The target is a single-stranded DNA-binding protein from Actinomycetes, a kind of protein that coats and protects exposed DNA strands. The site lies mostly on its beta strands, where charged side chains are interspersed with aromatic and small nonpolar ones.

The target's sequence: MSLPVISGVARLTDDPELRYAASGTAVCKLRLAFNSRKKNDSTGQWEDGDTFFVDGTVFNQEAEHAAESLQRGLEVVVTGRLKTRRYETKEGEKRSVVELMVDGIGPALKFATATVNKMQRSGGSTGTRPAPAADDPWATAPPAGRNSRDDIPPF

The starting design, a 64-residue minibinder that meets the site with two helices: HYSRRERRRMRRELREERADNVAILAQLRRELAAAGGDDPDISNQIIAFQVMIMLNTEKIAALQ

Backbone model:
Amino acid sequence: MSLPVISGVARLTDDPELRYAASGTAVCKLRLAFNSRKKNDSTGQWEDGDTFFVDGTVFNQEAEHAAESLQRGLEVVVTGRLKTRRYETKEGEKRSVVELMVDGIGPALKFATATVNKMQRSGGSTGTRPAPAADDPWATAPPAGRNSRDDIPPF
Amino acid sequence: HYSRRERRRMRRELREERADNVAILAQLRRELAAAGGDDPDISNQIIAFQVMIMLNTEKIAALQ
């Protein structure tokens, strides 16, 4: 028997929070909301129904990619395993929290488009993104040529 | 921007969350010891909660 696997579309309620442990391990914390929707019969507008909130955790290289790719408000397709954490507070109260151990995550494309950059893993990296500028990190990006297969600047 | 009252509420909530995370970390350390000190899943969870405590602390400082 294994822990229950879930998959679905969630919304990030906060920006991903990437930090590095003392070991150098990358950890990205995600705050996720799975919402149902219901139609308000009085207004004809769709509004939130029930909500399931859960914190997700991503490790290592995927943590870095998630932090770079995702932001607050974005819908994501996520899969992972649920685990209940039981603990006792300082005051002696017994509590539990549900955690999502993330196995995969990506932008949901029902209402959005995405640009995907394949990352180099070994020491053959030749591409460098510009460092963020003060106000506009894309200000220095050259116009792409019509050959979109390569991300090499024209010229 | 948050009001002074809102900032106090937010700091209190973050301190409570941090205290809970510290309790969870202590429980995880006991679980690791009970498992013989070598359990990668428990070790990863310890790392995750250390990061959560770090994040709680940073956010409290930002709301001073």

All structures and binding changes here come from computational prediction, and none has been measured in a lab. Each step makes one or more replacements in the incumbent, the best design so far, and is judged against it.

What does Met54Arg do in the binder's second helix, where the methionine rests against the target's Arg19? Computed binding stays about level, so the starting design remains the incumbent. The new arginine forms a hydrogen bond to the backbone of target Tyr20, which may simply make up for the lost packing.

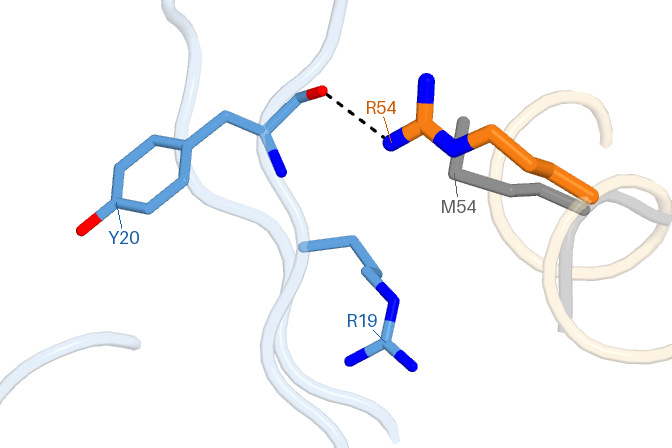
Met54Arg, with the old side chain in gray, the new one in orange, and target Arg19 and Tyr20 in blue. Throughout, dashed lines are the polar contacts of just the one model drawn; a bond that most other predictions lack is treated as absent in the text.

How do Leu28Tyr and Glu31Phe fare together in the first helix? Leu28 lies against target Arg85, which Glu31 only grazes. The pair ranks far worse and is dropped. The variant cannot be placed reliably on the target; two aromatic rings may crowd Arg85, but their effects cannot be separated.

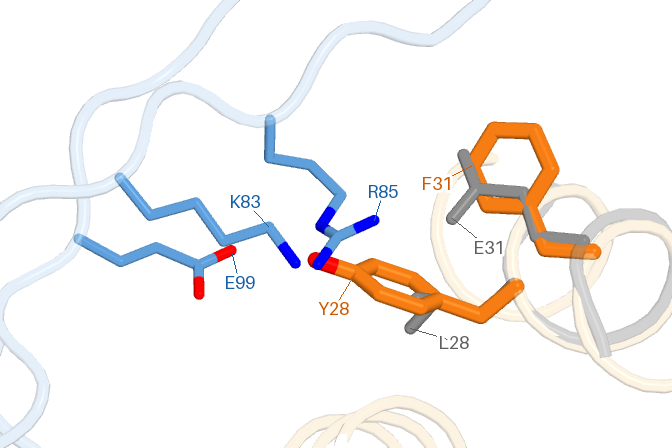
Leu28Tyr and Glu31Phe, overlaid on the earlier design's pose, with target Lys83, Arg85 and Glu99.

What about Leu55Tyr with Lys59His? In the second helix, Leu55 contacts target Glu17 and Arg19, while Lys59 forms a salt bridge with that same glutamate. Computed binding goes down, and the incumbent stays. No dependable pose emerges, though a mostly neutral histidine would probably weaken the salt bridge, and tyrosine may not fit the leucine's space.

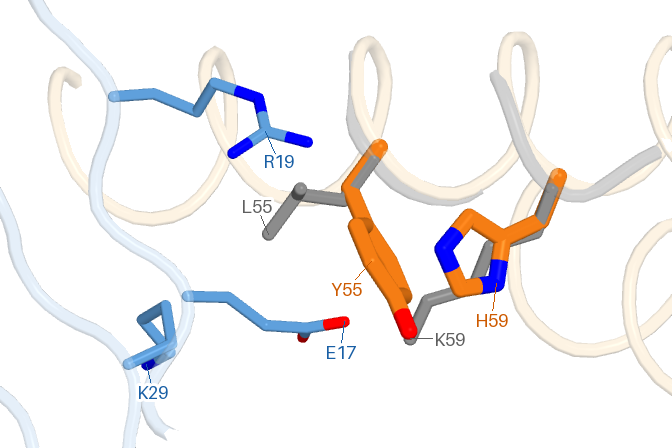
Leu55Tyr and Lys59His, overlaid on the earlier design's pose, with target Glu17, Arg19 and Lys29.

What happens when Phe49Gly removes a second-helix ring that sits against target Glu99? The design ranks about the same, and the replacement is not kept. Glycine makes no lasting contact with the target, which suggests that the nonpolar ring gains little from its charged neighbor.

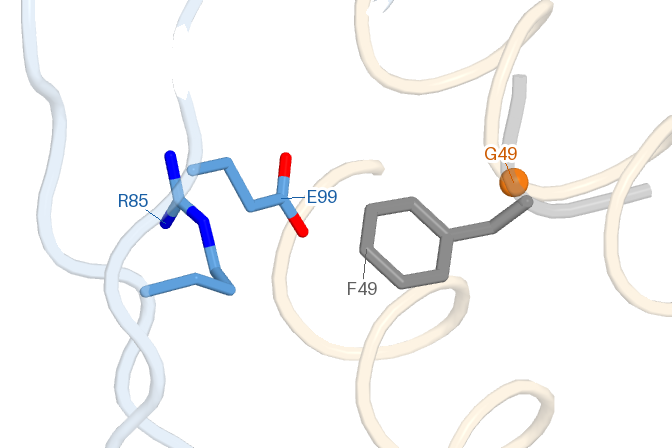
Phe49Gly beside target Arg85 and Glu99.

What comes of changing both helices with Ile24Arg and Leu55Ile? Ile24 nestles against target Arg85 and Tyr87, and Leu55 against Glu17 and Arg19. This step is predicted to weaken binding sharply and is discarded. With no trustworthy pose, the reasons are guesses: the new arginine could repel Arg85, and isoleucine, branching closer to the backbone, could pack differently from leucine.

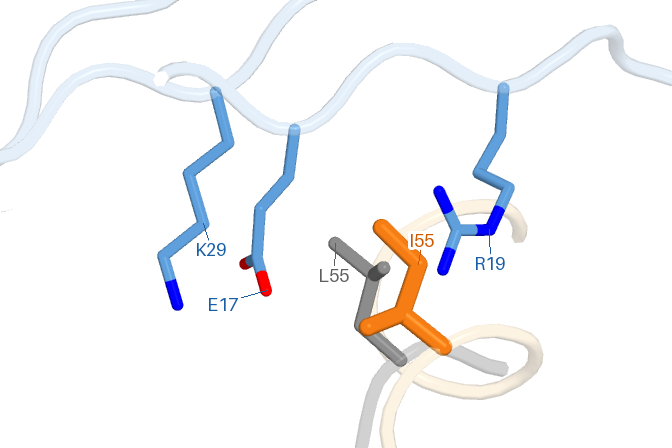
The Leu55Ile replacement with target Glu17, Arg19 and Lys29.

How does Ile24Phe do on its own, at that same contact with target Arg85 and Tyr87? It is predicted to bind worse, so isoleucine stays. The binder's placement becomes uncertain. Since phenylalanine is also hydrophobic, the likely lesson is that size and shape matter here as well as greasiness.

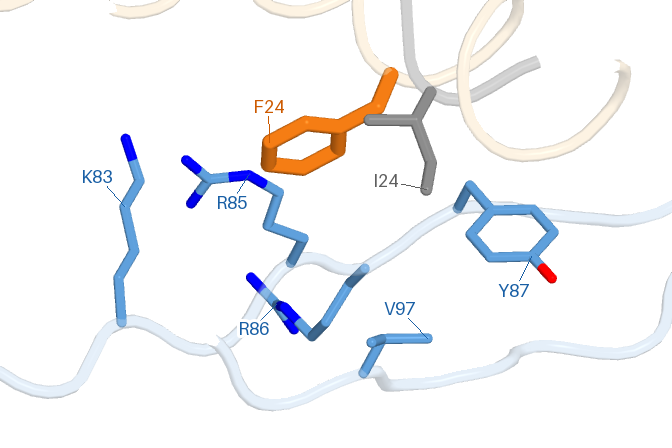
Ile24Phe among target Lys83, Arg85, Arg86, Tyr87 and Val97.

What follows from Asp20Phe plus Ala23Met in the first helix? Asp20 leans on target Tyr87 and forms a salt bridge with Arg95, while Ala23 just brushes Tyr87 and Glu88. Computed binding goes down steeply, and neither is kept. The prediction settles on no clear arrangement. Losing the charge that pairs with Arg95 is a plausible cause, although added bulk at either position could contribute.

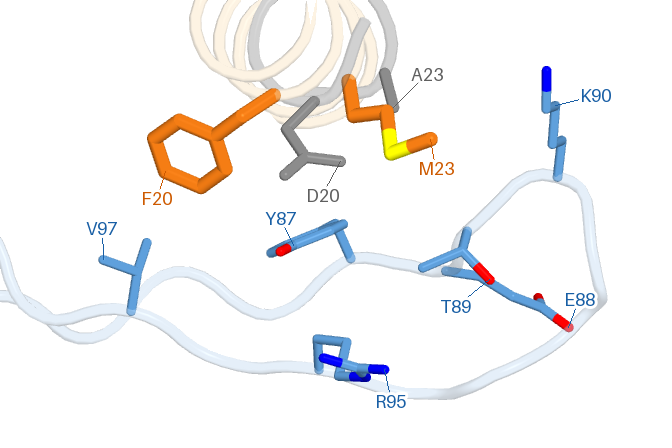
Asp20Phe and Ala23Met near target Tyr87, Glu88 and Arg95.

What does Phe49Tyr change by adding a hydroxyl to the ring beside target Glu99? Computed binding goes up, and this design becomes the incumbent. Tyr49 preserves the packing and adds a hydrogen bond to Glu99. Given that removing the ring made little difference, the gain probably comes from offering the carboxylate a polar partner.

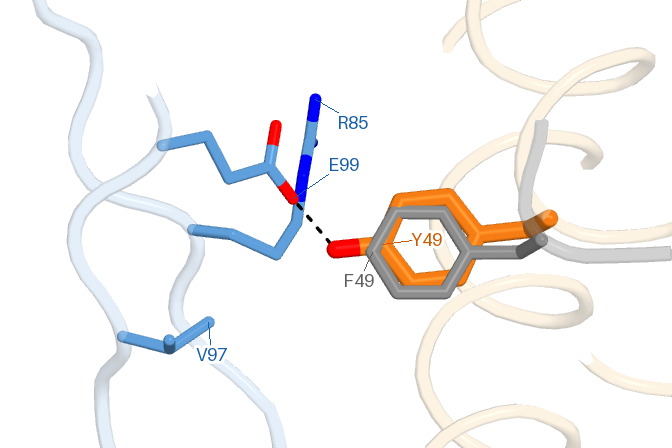
Phe49Tyr with target Arg85, Val97 and Glu99.

Where do Ala23Thr and Thr57Asp lead? Ala23 skims target Tyr87 and Glu88, and Thr57, in the second helix, has no consistent target partner. The pair ranks better, and both join Tyr49 in the incumbent. Thr23 only grazes Glu88 and Asp57 makes no stable target contact, so the contacts do not explain the gain, and neither replacement can claim it alone.

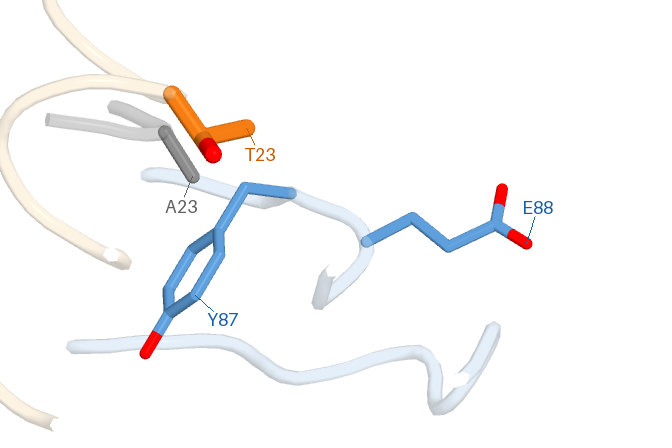
The Ala23Thr replacement next to target Tyr87 and Glu88.

What is the effect of Ile47Ser, which shrinks a second-helix side chain lying against target Thr25? It is predicted to strengthen binding and is carried forward. Ser47 still touches Thr25, and the binder's Gln50 gains a hydrogen bond to the backbone of Ala22, in a target loop. The smaller, polar side chain may let the helix settle more comfortably against that loop.

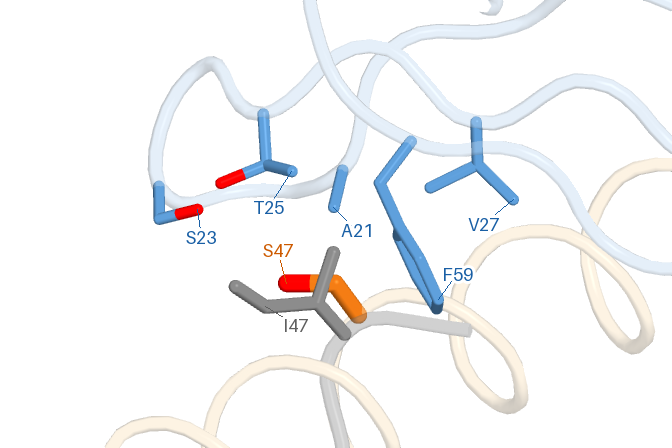
Ile47Ser with target Ala21, Ser23, Thr25, Val27 and Phe59.

How does Gln50Glu play out, putting a charge on the residue that now bonds to target Ala22? Computed binding hardly moves, and the incumbent keeps its glutamine. Glutamate also hydrogen-bonds to the Ala22 backbone, so this contact seems to accept either a neutral or an acidic partner.

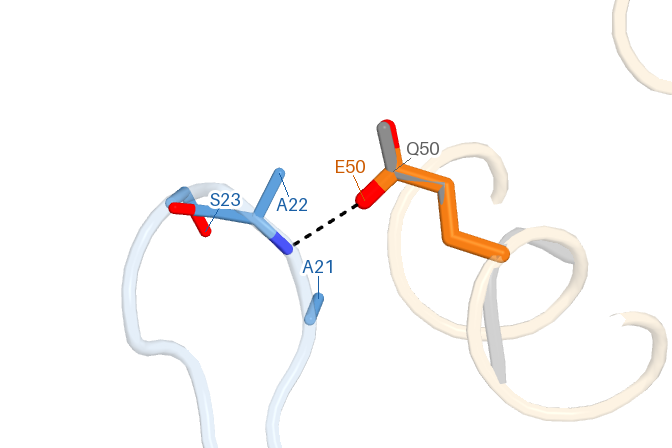
Gln50Glu beside target Ala21, Ala22 and Ser23.

And Glu58Ser, at a second-helix residue that forms a salt bridge with target Arg19? The variant ranks about level with the incumbent and is not adopted. Serine scarcely reaches Arg19. The salt bridge apparently adds little, as often happens when water competes for charged groups.

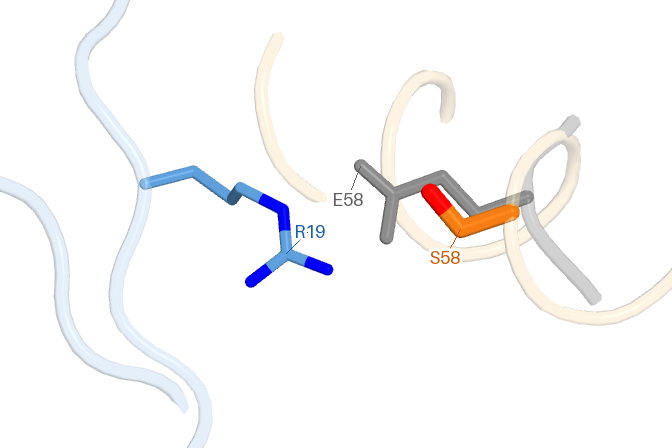
Glu58Ser with target Arg19.

What do Asp20Val and Ile24Trp do together? In the incumbent, Asp20 touches and hydrogen-bonds to target Tyr87 and pairs with Arg95, while Ile24 lies against Arg85 and Tyr87. The variant is predicted to bind worse and is set aside. Val20 keeps only the packing on Tyr87, and Trp24 hydrogen-bonds to the backbone of target Arg86.

Other contacts shift too. Target Arg85 loses its packing with binder Leu28 and its hydrogen bond with Gln45, instead bonding to Asn21 and touching Tyr49. Tyr49 loses its hydrogen bond to target Glu99, and binder Glu16 comes close to the like-charged target Glu91. The new contacts probably fail to repay this disruption, though either replacement could be responsible.

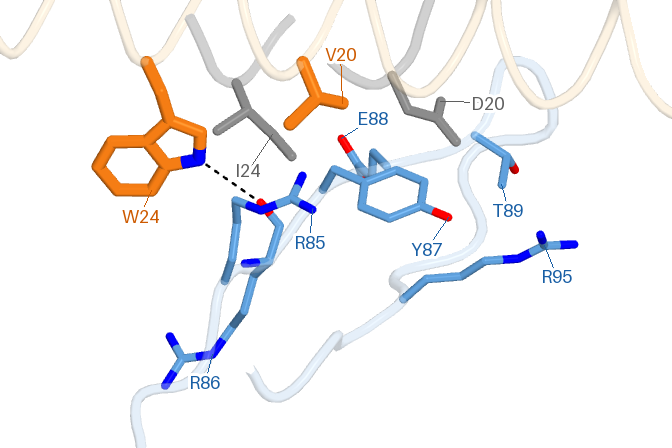
Asp20Val and Ile24Trp with target Arg85, Arg86, Tyr87 and Arg95.

What happens when Asn44Gln lengthens a second-helix side chain resting on target Phe59? Computed binding is essentially unchanged, so Asn44 stays. Glutamine meets the same ring, suggesting that there is room for a longer amide but no reward for it.

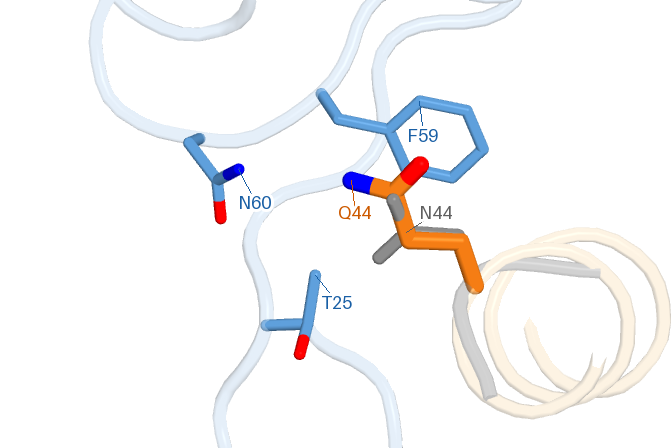
Asn44Gln near target Thr25, Phe59 and Asn60.

How about Asn44Phe combined with Leu55Asp? Asn44 contacts target Phe59, and Leu55 now sits among target Glu17, Arg19 and Lys29. The design ranks far worse, leaving the incumbent in place. Its pose is too uncertain to read. A short, charged aspartate could lose the leucine's packing and repel Glu17, but the phenylalanine may share the blame.

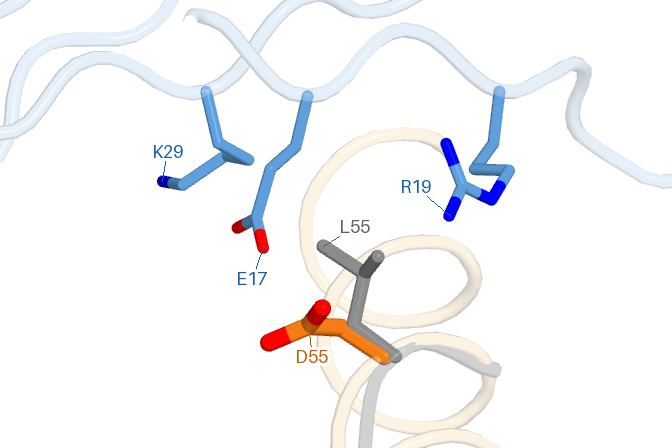
The Leu55Asp replacement, overlaid on the earlier design's pose, with target Glu17, Arg19 and Lys29.

What does Val51Phe do in the middle of the second helix, where valine touches target Arg19, Ala21 and Val27? Computed binding goes down by a wide margin, and the valine is retained. No convincing bound arrangement is found. Most likely the valine fills a snug space that cannot take a large ring.

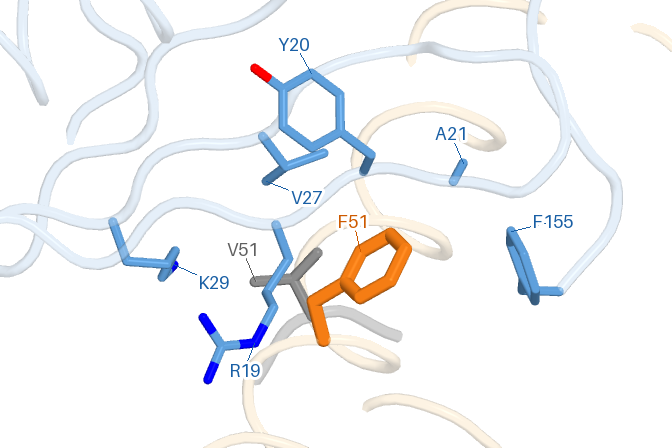
Val51Phe among target Arg19, Tyr20, Ala21, Val27 and Lys29.

The best design overall carries Ala23Thr, Ile47Ser, Phe49Tyr and Thr57Asp. It is predicted to bind far better than the starting design, and its interface is modelled with confidence.

Its sequence: HYSRRERRRMRRELREERADNVTILAQLRRELAAAGGDDPDISNQISAYQVMIMLNDEKIAALQ

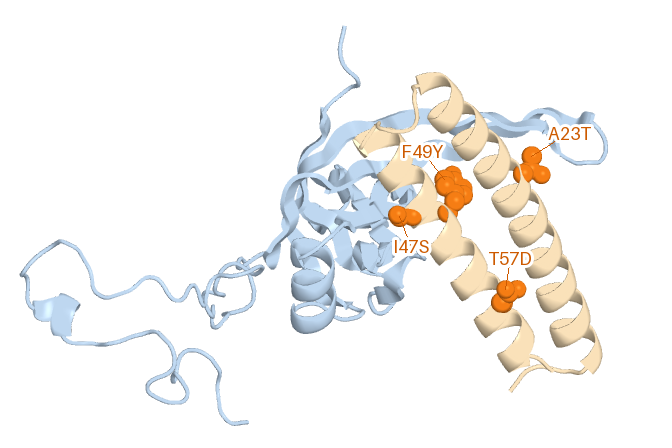
The whole final complex, with the target in pale blue, the binder in pale orange, and side chains that differ from the start as orange spheres.

So what does this target want from a binder? On the first helix, the predictions favor keeping Asp20 against target Tyr87 and Arg95, and the aliphatic Ile24 and Leu28 along target Arg85. On the second, they favor a compact Val51 and a leucine at 55, which probably exploit the carbon-rich stems of the target's charged side chains. They also favor a small polar residue at 47 and a tyrosine at 49 that can hydrogen-bond to target Glu99. Thr23 and Asp57 are favored as a pair, for unclear reasons.

Binder Gln45, Ala48 and Met52 also carry the modelled interface but are untested, and Lys59, which pairs with target Glu17, is changed only alongside Leu55. Similar side chains are tolerated at 44 and 50, and positions 54 and 58 seem forgiving. The predictions argue against a bulky ring at 24 or 51. On the less direct evidence of paired replacements, they also discourage removing the acid at 20, placing aromatics at 28 and 31, or giving up Leu55.